Q: The target is DUF3126 domain-containing protein, and the binder is a nanobody.
Target sequence: MAFEKAEIVKIQDYLQKKFGNPGITLRDRKVEDSMEVLINGEFIAVIYKDVDEGETSYDLNMSILDIDVDGE
Starting nanobody, the first template: QVQLQESGGGLVQPGGSLRLSCAASGSGFSILDSGWYRQTPGNQRELVATILGNGRKKYADSLKGRFTISRENAENTVYLQMNSLKPEDTAIYYCKYEMRLSGRGLEDYWGQGTQVTVSS

This is the structural model for those sequences.
Amino acid sequence: MAFEKAEIVKIQDYLQKKFGNPGITLRDRKVEDSMEVLINGEFIAVIYKDVDEGETSYDLNMSILDIDVDGE
Amino acid sequence: QVQLQESGGGLVQPGGSLRLSCAASGSGFSILDSGWYRQTPGNQRELVATILGNGRKKYADSLKGRFTISRENAENTVYLQMNSLKPEDTAIYYCKYEMRLSGRGLEDYWGQGTQVTVSS
């Protein structure tokens, strides 16, 4: 199930408010029922759209690599 | 330096079964989507099955009920169980991983392909 343009704006605004970061944006990817999540242009996560019995939900999936944690 | 190792293909009689596997090895990556595609001569690769990063499974409509995709996260291995095989399932099967590497976005990695032949 693809994301609608208005839906994308709402999710982006929600994430920016929730995390206090206006640099959070969504970017299209080839898999229609998901989008890339960026912070200031840097890829951080994928958001998946799930529709179950008429209910819509979104799964934010962020992988954190060991090497990225150690490099602080 | 991600390496994919496909196995499980071969020759099988109609009605038979095969289990394909594709193990991803290397370091500095995490796996999001993973799945299987197939290709016959003169045609584009077509989706067979995929497991998305949120665990949801998708199958090509023409194959539902006969093929099952699964993934073993501890071994970074995706499997395709193919049952009730038909001659029209004959193709080269490719695994595909979508991965995040450190300092990069998402990148696609394809296996080398494994031949599945369904013939008496």
């Amino acid at each position: 199930m693809a994301f609608e343009k208005a839906e994308i704006v709402k999710i982006q605004d929600y994430l920016q408010k929730k995390f206090g970061n206006p640099g959070i944006t969504l970017r299209d990817r080839k898999v229609e029922d998901s989008m890339e999540v960026l912070i200031n242009g840097e890829f951080i996560a994928v958001i998946y759209k799930d529709v179950d019995e008429g209910e819509t939900s979104y799964d934010l999936n962020m992988s954190i690599l060991d090497i990225d944690v150690d490099g602080e | 330096q991600v390496q994919l190792q496909e196995s499980g293909g071969g020759l099988v009689q109609p009605g038979g079964s095969l289990r394909l596997s594709c193990a991803a090895s290397g370091s500095g990556f995490s796996i999001l989507d993973s799945g299987w595609y197939r290709q016959t001569p003169g045609n584009q690769r077509e989706l067979v099955a995929t497991i998305l990063g949120n665990g949801r499974k998708k199958y090509a409509d023409s194959l539902k009920g006969r093929f099952t995709i699964s993934r073993e996260n501890a071994e970074n291995t995706v499997y395709l169980q193919m049952n009730s095989l038909k001659p029209e399932d004959t193709a080269i099967y490719y695994c595909k991983y979508e991965m995040r590497l450190s300092g990069r976005g998402l990148e696609d990695y394809w296996g080398q392909g494994t031949q599945v032949t369904v013939s008496s």

A: Every structure and every outcome discussed here is computed; stronger or weaker means a better or worse predicted interface, not a measured affinity.

Q: Trial 1 pairs L52V in CDR2 with L106M in CDR3. In the template, Leu52 packs on the target's Tyr48, and Leu106 packs on the target's Glu36 and Phe43. What would you expect if both mutations were applied to the binder and tested against the target?

A: Expect weaker binding, likely; the template stays. The variant's modelled pose is too uncertain to show new contacts. One inference is that valine, being shorter than leucine, covers Tyr48 less well. The two mutations can't be separated.

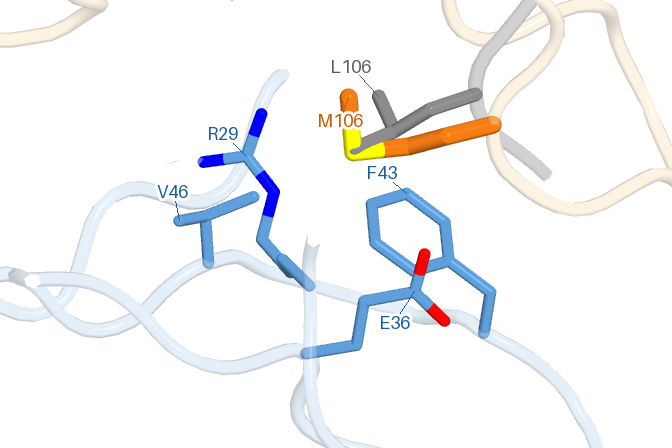
L106M beside target residues Arg29, Glu36, Phe43 and Val46, with the old side chain in gray, the new one in orange and the target in blue. The close-ups each come from a single predicted structure, whose polar contacts are dashed; the text goes by what most predictions agree on, which may be fewer bonds.

Q: Trial 2 revisits both positions with L52I and L106N, replacing the same leucine contacts with Tyr48, Glu36 and Phe43. Any binding benefit from this pair?

A: None is predicted. It's a liability, and the template is kept. No reliable pose shows what the new residues touch. Asparagine is polar, so it probably suits the greasy face of Phe43 less than leucine does.

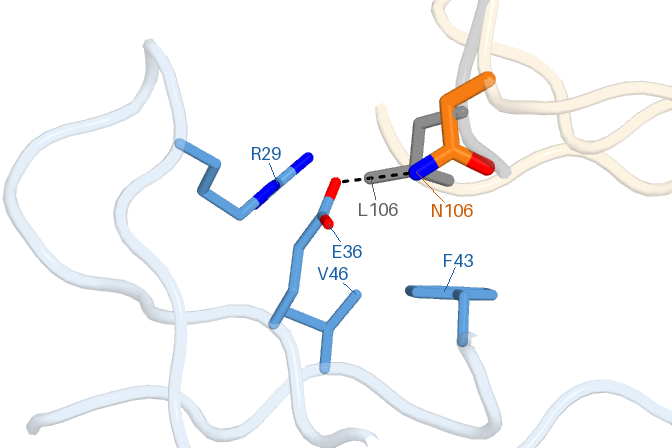
L106N beside target residues Arg29, Glu36, Phe43 and Val46.

Q: Trial 3 combines G53R and K58Q in CDR2 with L101I in CDR3. Gly53 hydrogen-bonds through its backbone to the target's Tyr48 and Asn61, Lys58 forms a salt bridge with the target's Asp33, and Leu101 only grazes the target's Leu65. Might this variant be expected to bind the target more poorly?

A: Yes, poorer binding is predicted, so the template is unchanged. The new contacts can't be read with confidence. A plausible factor is K58Q, which removes the positive charge facing Asp33, though the trial doesn't isolate it.

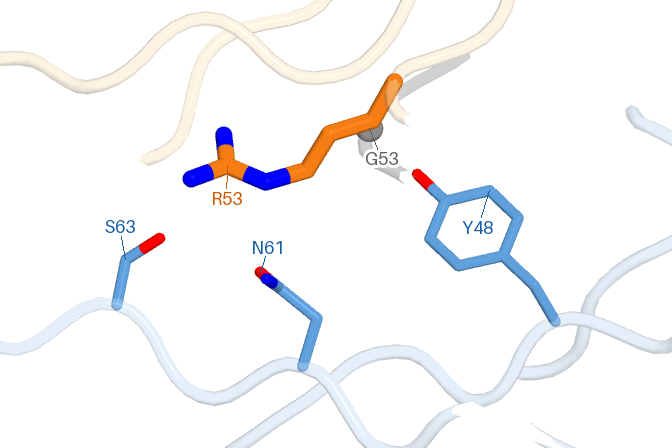
G53R beside target residues Tyr48, Asn61 and Ser63.

Q: Trial 4 brings D33K in CDR1, L52Y in CDR2 and R100W in CDR3. Binder Asp33 has a salt bridge with the target's Arg29 and a hydrogen bond to Tyr48. Leu52 packs on Tyr48. Arg100 packs on Phe43, bonds to the backbone of Ser63 and forms a salt bridge with the target's Asp68. What would you expect?

A: Expect stronger binding, probably; this variant becomes the template. Trp100 now packs on the target's Phe43, Ile44, Ala45, Met62 and Ser63. Tyr52 packs on Tyr48 and hydrogen-bonds to the target's Asp33, while Lys33 forms a salt bridge with that same aspartate. The likely gain is broad aromatic contact, but the three mutations arrive together.

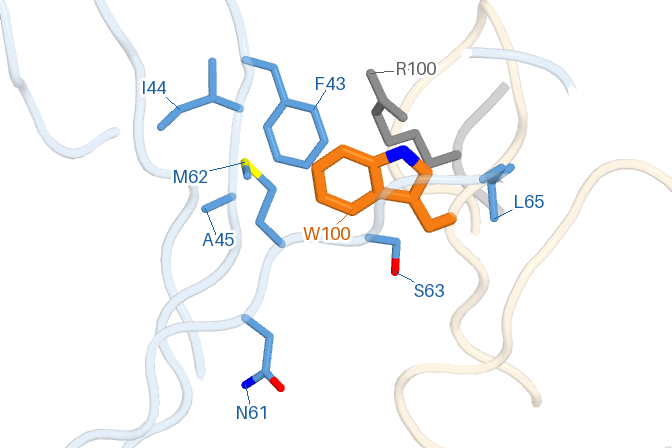
R100W beside target residues Phe43, Ile44, Ala45, Asn61, Met62, Ser63 and Leu65.

Q: Trial 5 applies L32N and K33D in CDR1 and R56K in CDR2. Leu32 packs on the target's Val46 and Tyr48. Lys33 holds the target's Asp33 and packs on Tyr48. Arg56 packs on the target's Asp50 and forms salt bridges with Asp50 and Asp59. Any binding benefit from this set?

A: Yes, a predicted benefit, and these mutations are carried forward. Asn32 hydrogen-bonds to Tyr48. Asp33, the starting residue restored, regains its salt bridge with Arg29 and its bond to Tyr48. Lys56 keeps the Asp50 contact but not the one with Asp59. Opposite charges meeting at Arg29 may help, though some contacts made by Lys58 and Glu98 are lost, and no single mutation can take the credit.

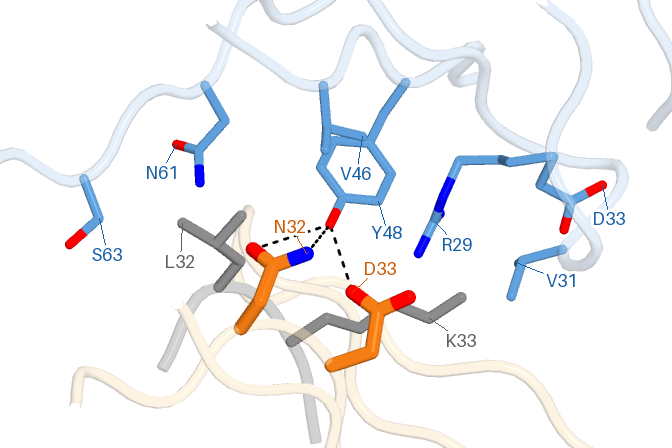
K33D and L32N beside target residues Arg29, Val31, Asp33, Val46, Tyr48, Asn61 and Ser63.

Q: Trial 6 tests N32Q, D33W and Y52H. In the template, Asn32 bonds to the target's Tyr48, and binder Asp33 pairs with Arg29 and bonds to Tyr48. Tyr52 packs on the target's Val31, Asp33 and Tyr48, with a hydrogen bond to Asp33. Might this variant bind more poorly?

A: Yes, much poorer binding is predicted, and the template stands. The pose is too doubtful to list replacements. D33W takes away the negative charge that faces Arg29, which is a likely part of the loss.

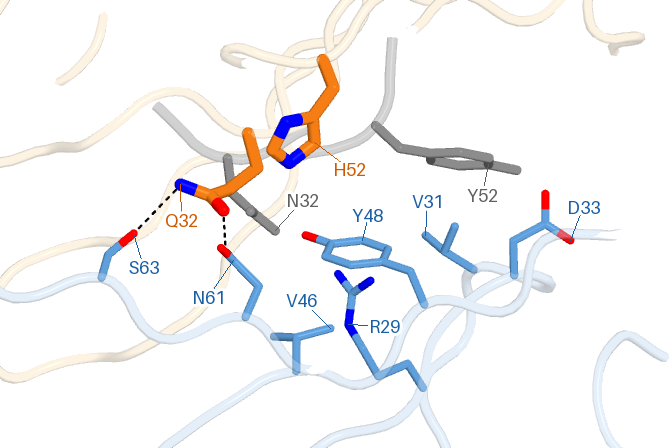
N32Q and Y52H beside target residues Arg29, Val31, Asp33, Val46, Tyr48, Asn61 and Ser63.

Q: Trial 7 makes a smaller set at the same patch: N32G and Y52V. At stake are Asn32's bond to Tyr48 and Tyr52's packing on Val31, Asp33 and Tyr48, plus its bond to Asp33. What would you expect?

A: Expect far weaker binding, by prediction; the template remains. No dependable pose is available. Neither glycine nor valine has a side chain that can hydrogen-bond, so both side-chain bonds would be lost, which probably contributes.

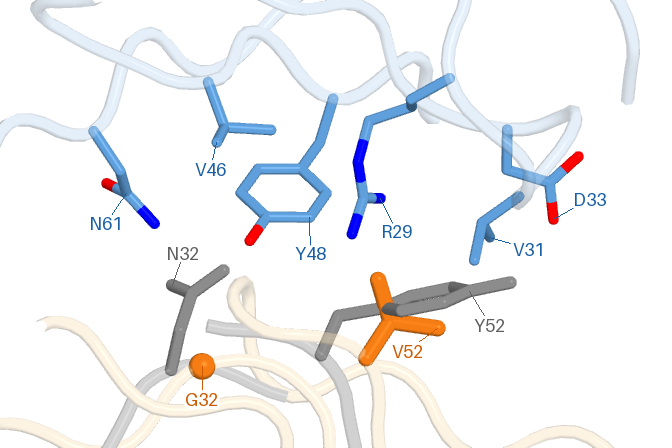
Y52V and N32G beside target residues Arg29, Val31, Asp33, Val46, Tyr48 and Asn61.

Q: Trial 8 stays in CDR2 with G53T and K56R. Gly53 offers a backbone hydrogen bond to the target's Tyr48, and Lys56 packs on and forms a salt bridge with Asp50. Any binding benefit here?

A: None; the pair is predicted to be a serious liability, and the template is kept. Thr53 packs on Tyr48 and Asn61 but loses the backbone bond. Arg56 turns from Asp50 to the target's Asp33, and neighbouring Asn54 loses its packing on Tyr48 and Asp59. Because the charge at 56 is unchanged, the bulk added at 53 may be what disturbs the loop.

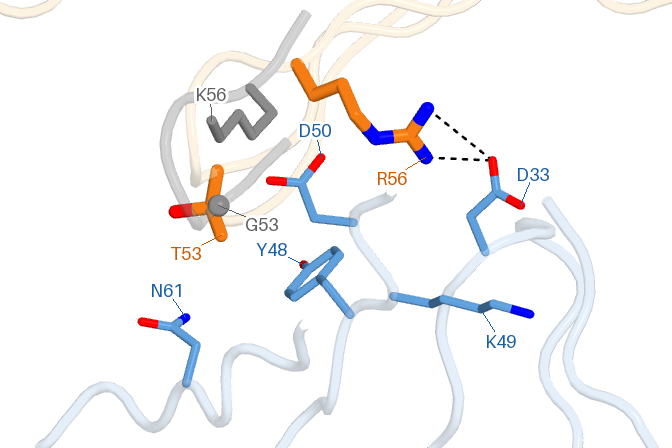
K56R and G53T beside target residues Asp33, Tyr48, Lys49, Asp50 and Asn61.

Q: Trial 9 spreads over three loops: D33N, Y52W and L106I. Binder Asp33 pairs with Arg29 and bonds to Tyr48, Tyr52 covers Val31, Asp33 and Tyr48 and bonds to Asp33, and Leu106 packs on Phe43. Might this variant be expected to bind the target more poorly?

A: Yes, far more poorly, according to the prediction, so nothing carries over. Its contacts can't be read reliably. Asparagine is close to aspartate in size but has no charge, so losing the pairing with Arg29 is a reasonable suspect.

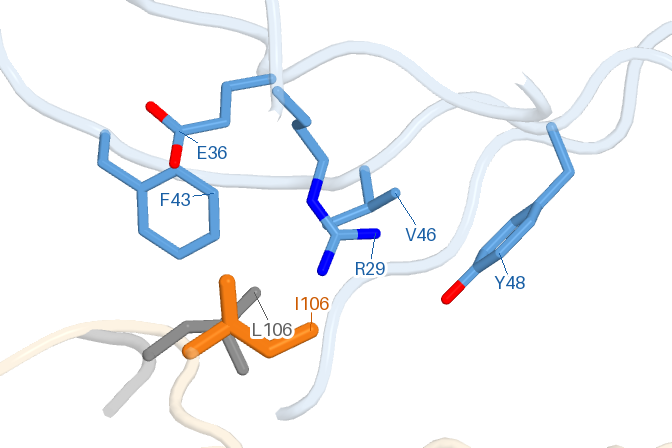
L106I beside target residues Arg29, Glu36, Phe43, Val46 and Tyr48.

Q: Trial 10 changes CDR3 alone, with E98T and L106W. Glu98 forms a salt bridge with the target's Arg29, and Leu106 packs on Phe43. What would you expect?

A: Expect much weaker binding, as modelled; the template holds. There is no trustworthy pose to inspect. Threonine is neutral and can't replace glutamate's salt bridge, which probably matters, but the larger side chain at 106 may be at fault too.

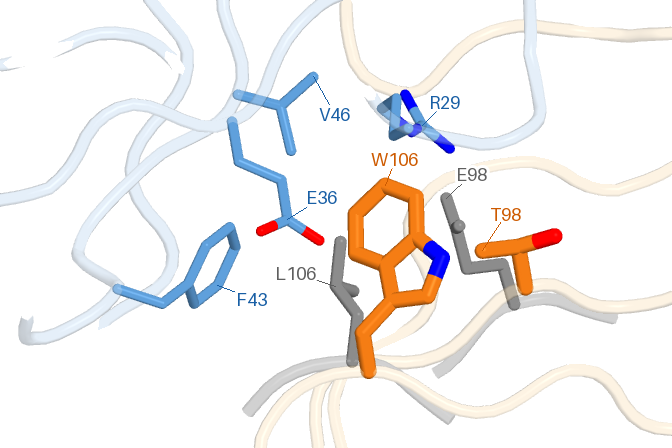
L106W and E98T beside target residues Arg29, Glu36, Phe43 and Val46.

Q: Trial 11 applies R104L and G105E, also in CDR3. Arg104 has no lasting contact with the target, and Gly105 just brushes Phe43. Any binding benefit from the two?

A: Yes, a predicted benefit, and both become part of the template. Leu104 packs on the target's Ile44, a natural match of two greasy side chains. Glu105 has no steady contact. Elsewhere, Gly103 gains a backbone bond to Asp68 and Tyr52 one to the backbone of Glu32, while Trp100 gives up Ile44. The Leu104 contact is the likeliest reason, though not a proven one.

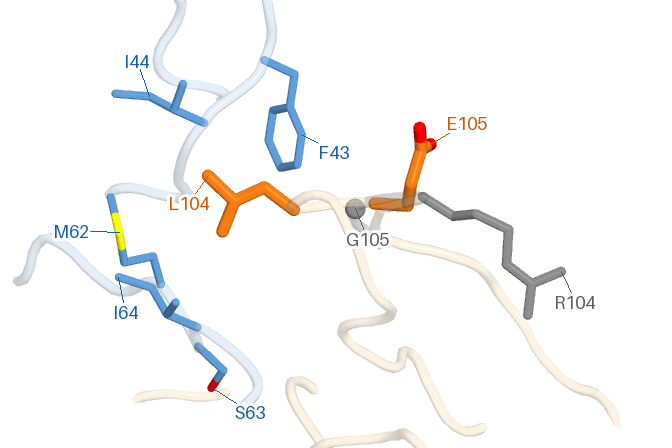
R104L and G105E beside target residues Phe43, Ile44, Met62, Ser63 and Ile64, with the old binder laid onto the new pose.

Q: Trial 12 proposes F29L in CDR1 with G103D and L104R in CDR3. Phe29 only skims the target's Leu65, Gly103 makes its backbone bond to Asp68, and Leu104 packs on Ile44. Might this variant bind more poorly?

A: Yes, much poorer binding is predicted; the template stays. Arg104 still packs on Ile44 and even adds a salt bridge with the target's Glu42. Asp103 keeps the backbone bond but sets a negative charge near Asp68 and Glu72, and that repulsion is a likely cost.

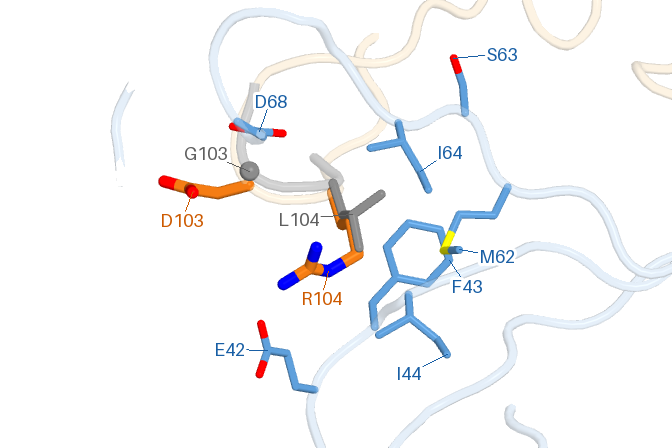
L104R and G103D beside target residues Glu42, Phe43, Ile44, Met62, Ser63, Ile64 and Asp68.

Q: Trial 13 is Y52D, L101D and L104Q. Tyr52 packs on Val31, Asp33 and Tyr48 and bonds to Asp33 and the backbone of Glu32. Leu101 lightly touches Leu65 and Asp68, and Leu104 packs on Ile44. What would you expect?

A: Expect far weaker binding, on the predictions, with the template unchanged. The new contacts are unreadable. Two added aspartates would sit where the template lies close to target acids, so repulsion is a fair inference.

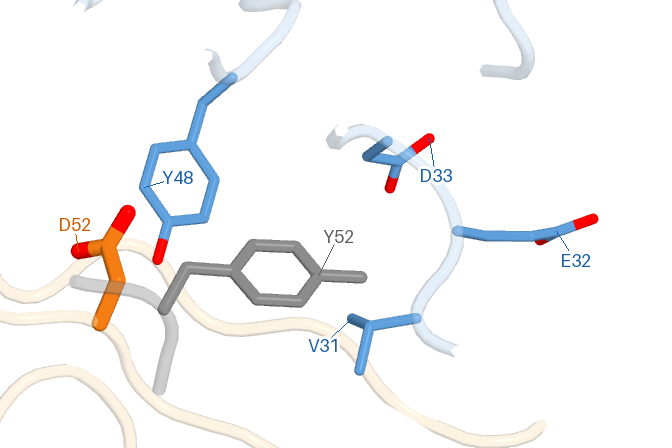
Y52D beside target residues Val31, Glu32, Asp33 and Tyr48, with the variant laid onto the earlier design's pose.

Q: Trial 14 tries K56N, W100F and G103Y. Lys56 packs on and pairs with Asp50. Trp100 packs on Phe43, Ala45, Val46, Met62 and Ser63. Gly103 makes its backbone bond to Asp68. Any binding benefit?

A: None; it's a predicted liability, and the template is retained. Asn56 keeps only a hydrogen bond to Asp50. Phe100 still packs on Phe43, Met62 and Ser63 but loses Ala45 and Val46, plausibly because its ring is smaller. Tyr103 keeps the backbone bond and adds one to the backbone of Glu72, which doesn't rescue the set.

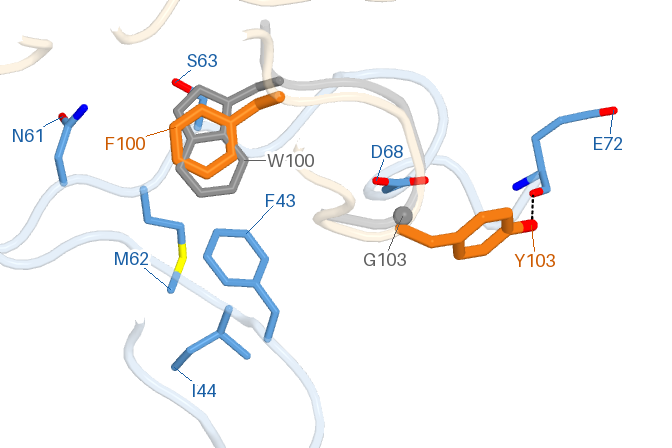
W100F and G103Y beside target residues Phe43, Ile44, Asn61, Met62, Ser63, Asp68 and Glu72.

Q: Trial 15 joins G53A and L101F. Gly53 has backbone bonds to Tyr48 and Asn61, and Leu101 lightly touches Leu65 and Asp68. Might this variant be expected to bind the target more poorly?

A: No; binding should be similar, by prediction, and the template isn't replaced. Ala53 packs on Tyr48 without the backbone bonds, while Asn32 gains a bond to Asn61 and binder Asp33 packs on Tyr48. Phe101 still only grazes Leu65. The gains may offset the losses, since alanine adds little bulk.

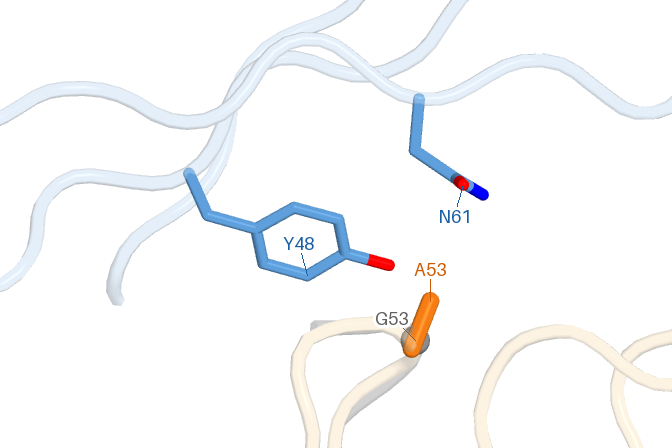
G53A beside target residues Tyr48 and Asn61.

Q: Trial 16 tests Y52A, G53N and L104N. These replace Tyr52's contacts with Val31, Glu32, Asp33 and Tyr48, Gly53's backbone bonds to Tyr48 and Asn61, and Leu104's packing on Ile44. What would you expect?

A: Expect much weaker binding, as predicted; the template survives. Ala52 has no steady contact, Asn53 only packs on Tyr48, and Asn104 has just faint touches. Asn54 also loses its packing on Tyr48 and Asp59. Alanine is probably too small to do tyrosine's work.

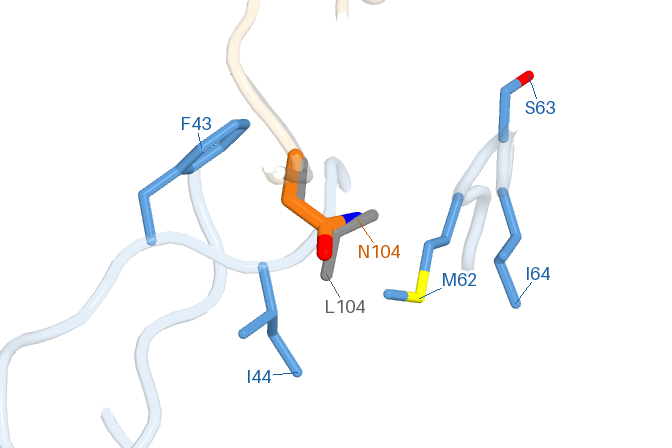
L104N beside target residues Phe43, Ile44, Met62, Ser63 and Ile64.

Q: Trial 17 is Y52P, W100E and L106Y. It replaces Tyr52's contacts with Val31, Glu32, Asp33 and Tyr48, Trp100's packing on Phe43, Ala45, Val46, Met62 and Ser63, and Leu106's packing on Phe43. Any binding benefit?

A: None; a large predicted loss, so the template stays put. The pose isn't dependable enough for contacts. Putting a charged glutamate in tryptophan's largely greasy surroundings is a likely contributor.

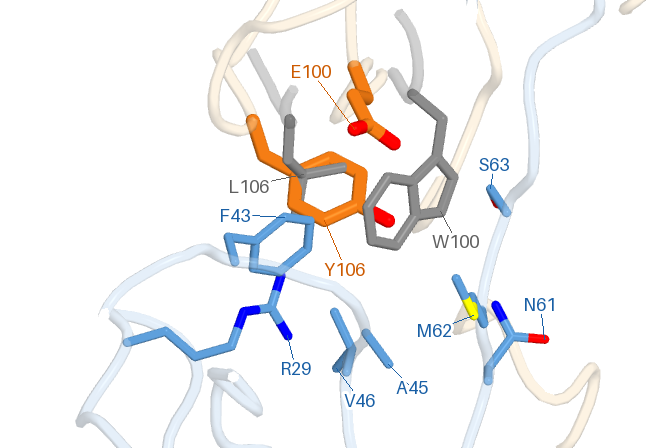
W100E and L106Y beside target residues Arg29, Phe43, Ala45, Val46, Asn61, Met62 and Ser63.

Q: Trial 18 brings Y52N, S102E and G103R. Tyr52 has the contacts just described, Ser102 hydrogen-bonds to Asp68, and Gly103 makes a backbone bond to Asp68. Might this variant bind more poorly?

A: Yes, poorer binding is expected from the model, and the template is kept. Asn52 retains Asp33 and Tyr48 but loses Val31 and the backbone of Glu32. Arg103 keeps the backbone bond. Glu102 swaps a hydrogen bond for a negative charge near Asp68, a probable source of repulsion.

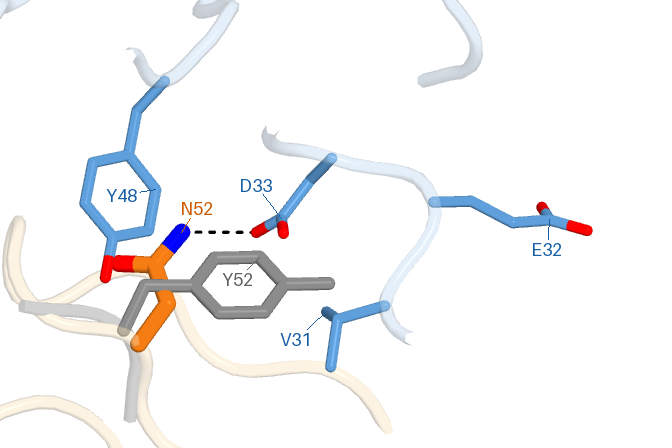
Y52N beside target residues Val31, Glu32, Asp33 and Tyr48.

Q: Trial 19 pairs F29L with G103Y. Phe29 skims Leu65, and Gly103 has its backbone bond to Asp68. What would you expect?

A: Expect weaker binding, likely; the template is unchanged. Leu29 has no steady contact, Tyr103 keeps the backbone bond, and neighbouring Ser102 loses its bond to Asp68. That lost bond may matter, but the contacts don't fully explain the result.

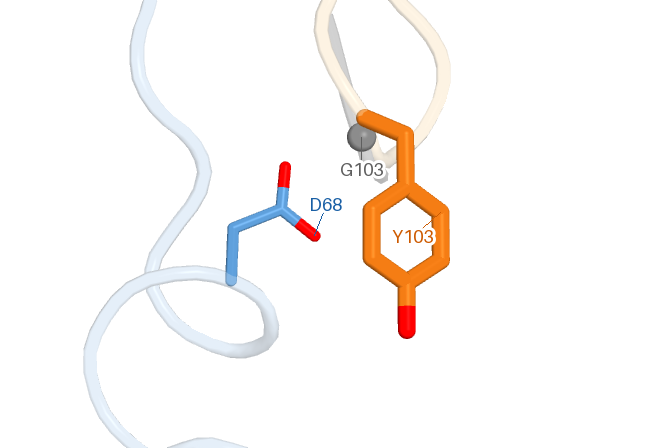
G103Y beside target residue Asp68.

Q: Which design is best overall?

A: The template set in trial 11, which is predicted to be far better than the start, with moderate confidence in its interface.
Best design: QVQLQESGGGLVQPGGSLRLSCAASGSGFSINDSGWYRQTPGNQRELVATIYGNGKKKYADSLKGRFTISRENAENTVYLQMNSLKPEDTAIYYCKYEMWLSGLELEDYWGQGTQVTVSS

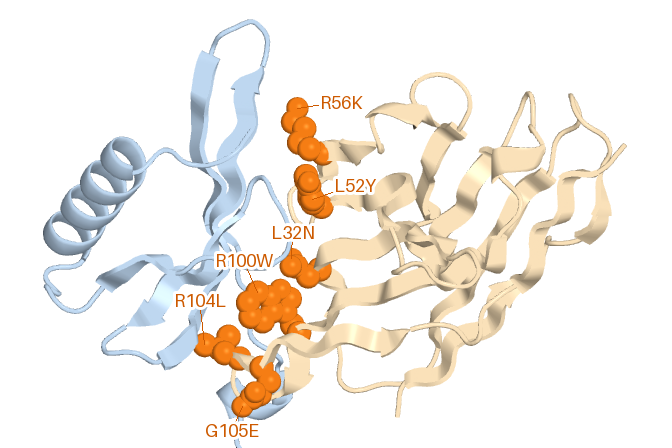
The whole final complex, with the target in pale blue, the binder in pale orange and the side chains that differ from the start as orange spheres.

Q: So what does this target want from a binder?

A: The predictions favor a large aromatic side chain at 100, where Trp100 spreads over Phe43, Ala45, Val46, Met62 and Ser63; phenylalanine and glutamate both appear in losing sets. They favor tyrosine at 52, which combines packing with hydrogen bonds near Val31, Glu32, Asp33 and Tyr48; every replacement tried there loses. Leucine is favored at 104 against Ile44 and at 106 against Phe43.

Charge should be matched. The target's Arg29 calls for acids, supplied by Asp33 and Glu98. Its acidic Glu32, Asp33 and Asp50 call for positive side chains, supplied by Lys58 and Lys56. Near Asp68, small residues do best: Ser102 and Gly103. Added acids there are best avoided, and bulk at 103 hasn't helped either.

Asn32 fits beside Tyr48, where glutamine and glycine both sit in losing sets. At 53, glycine is a sound choice and alanine looks tolerable, but larger residues accompany losses.

All of this keeps some doubt, because every trial changes at least two positions and none isolates a single mutation.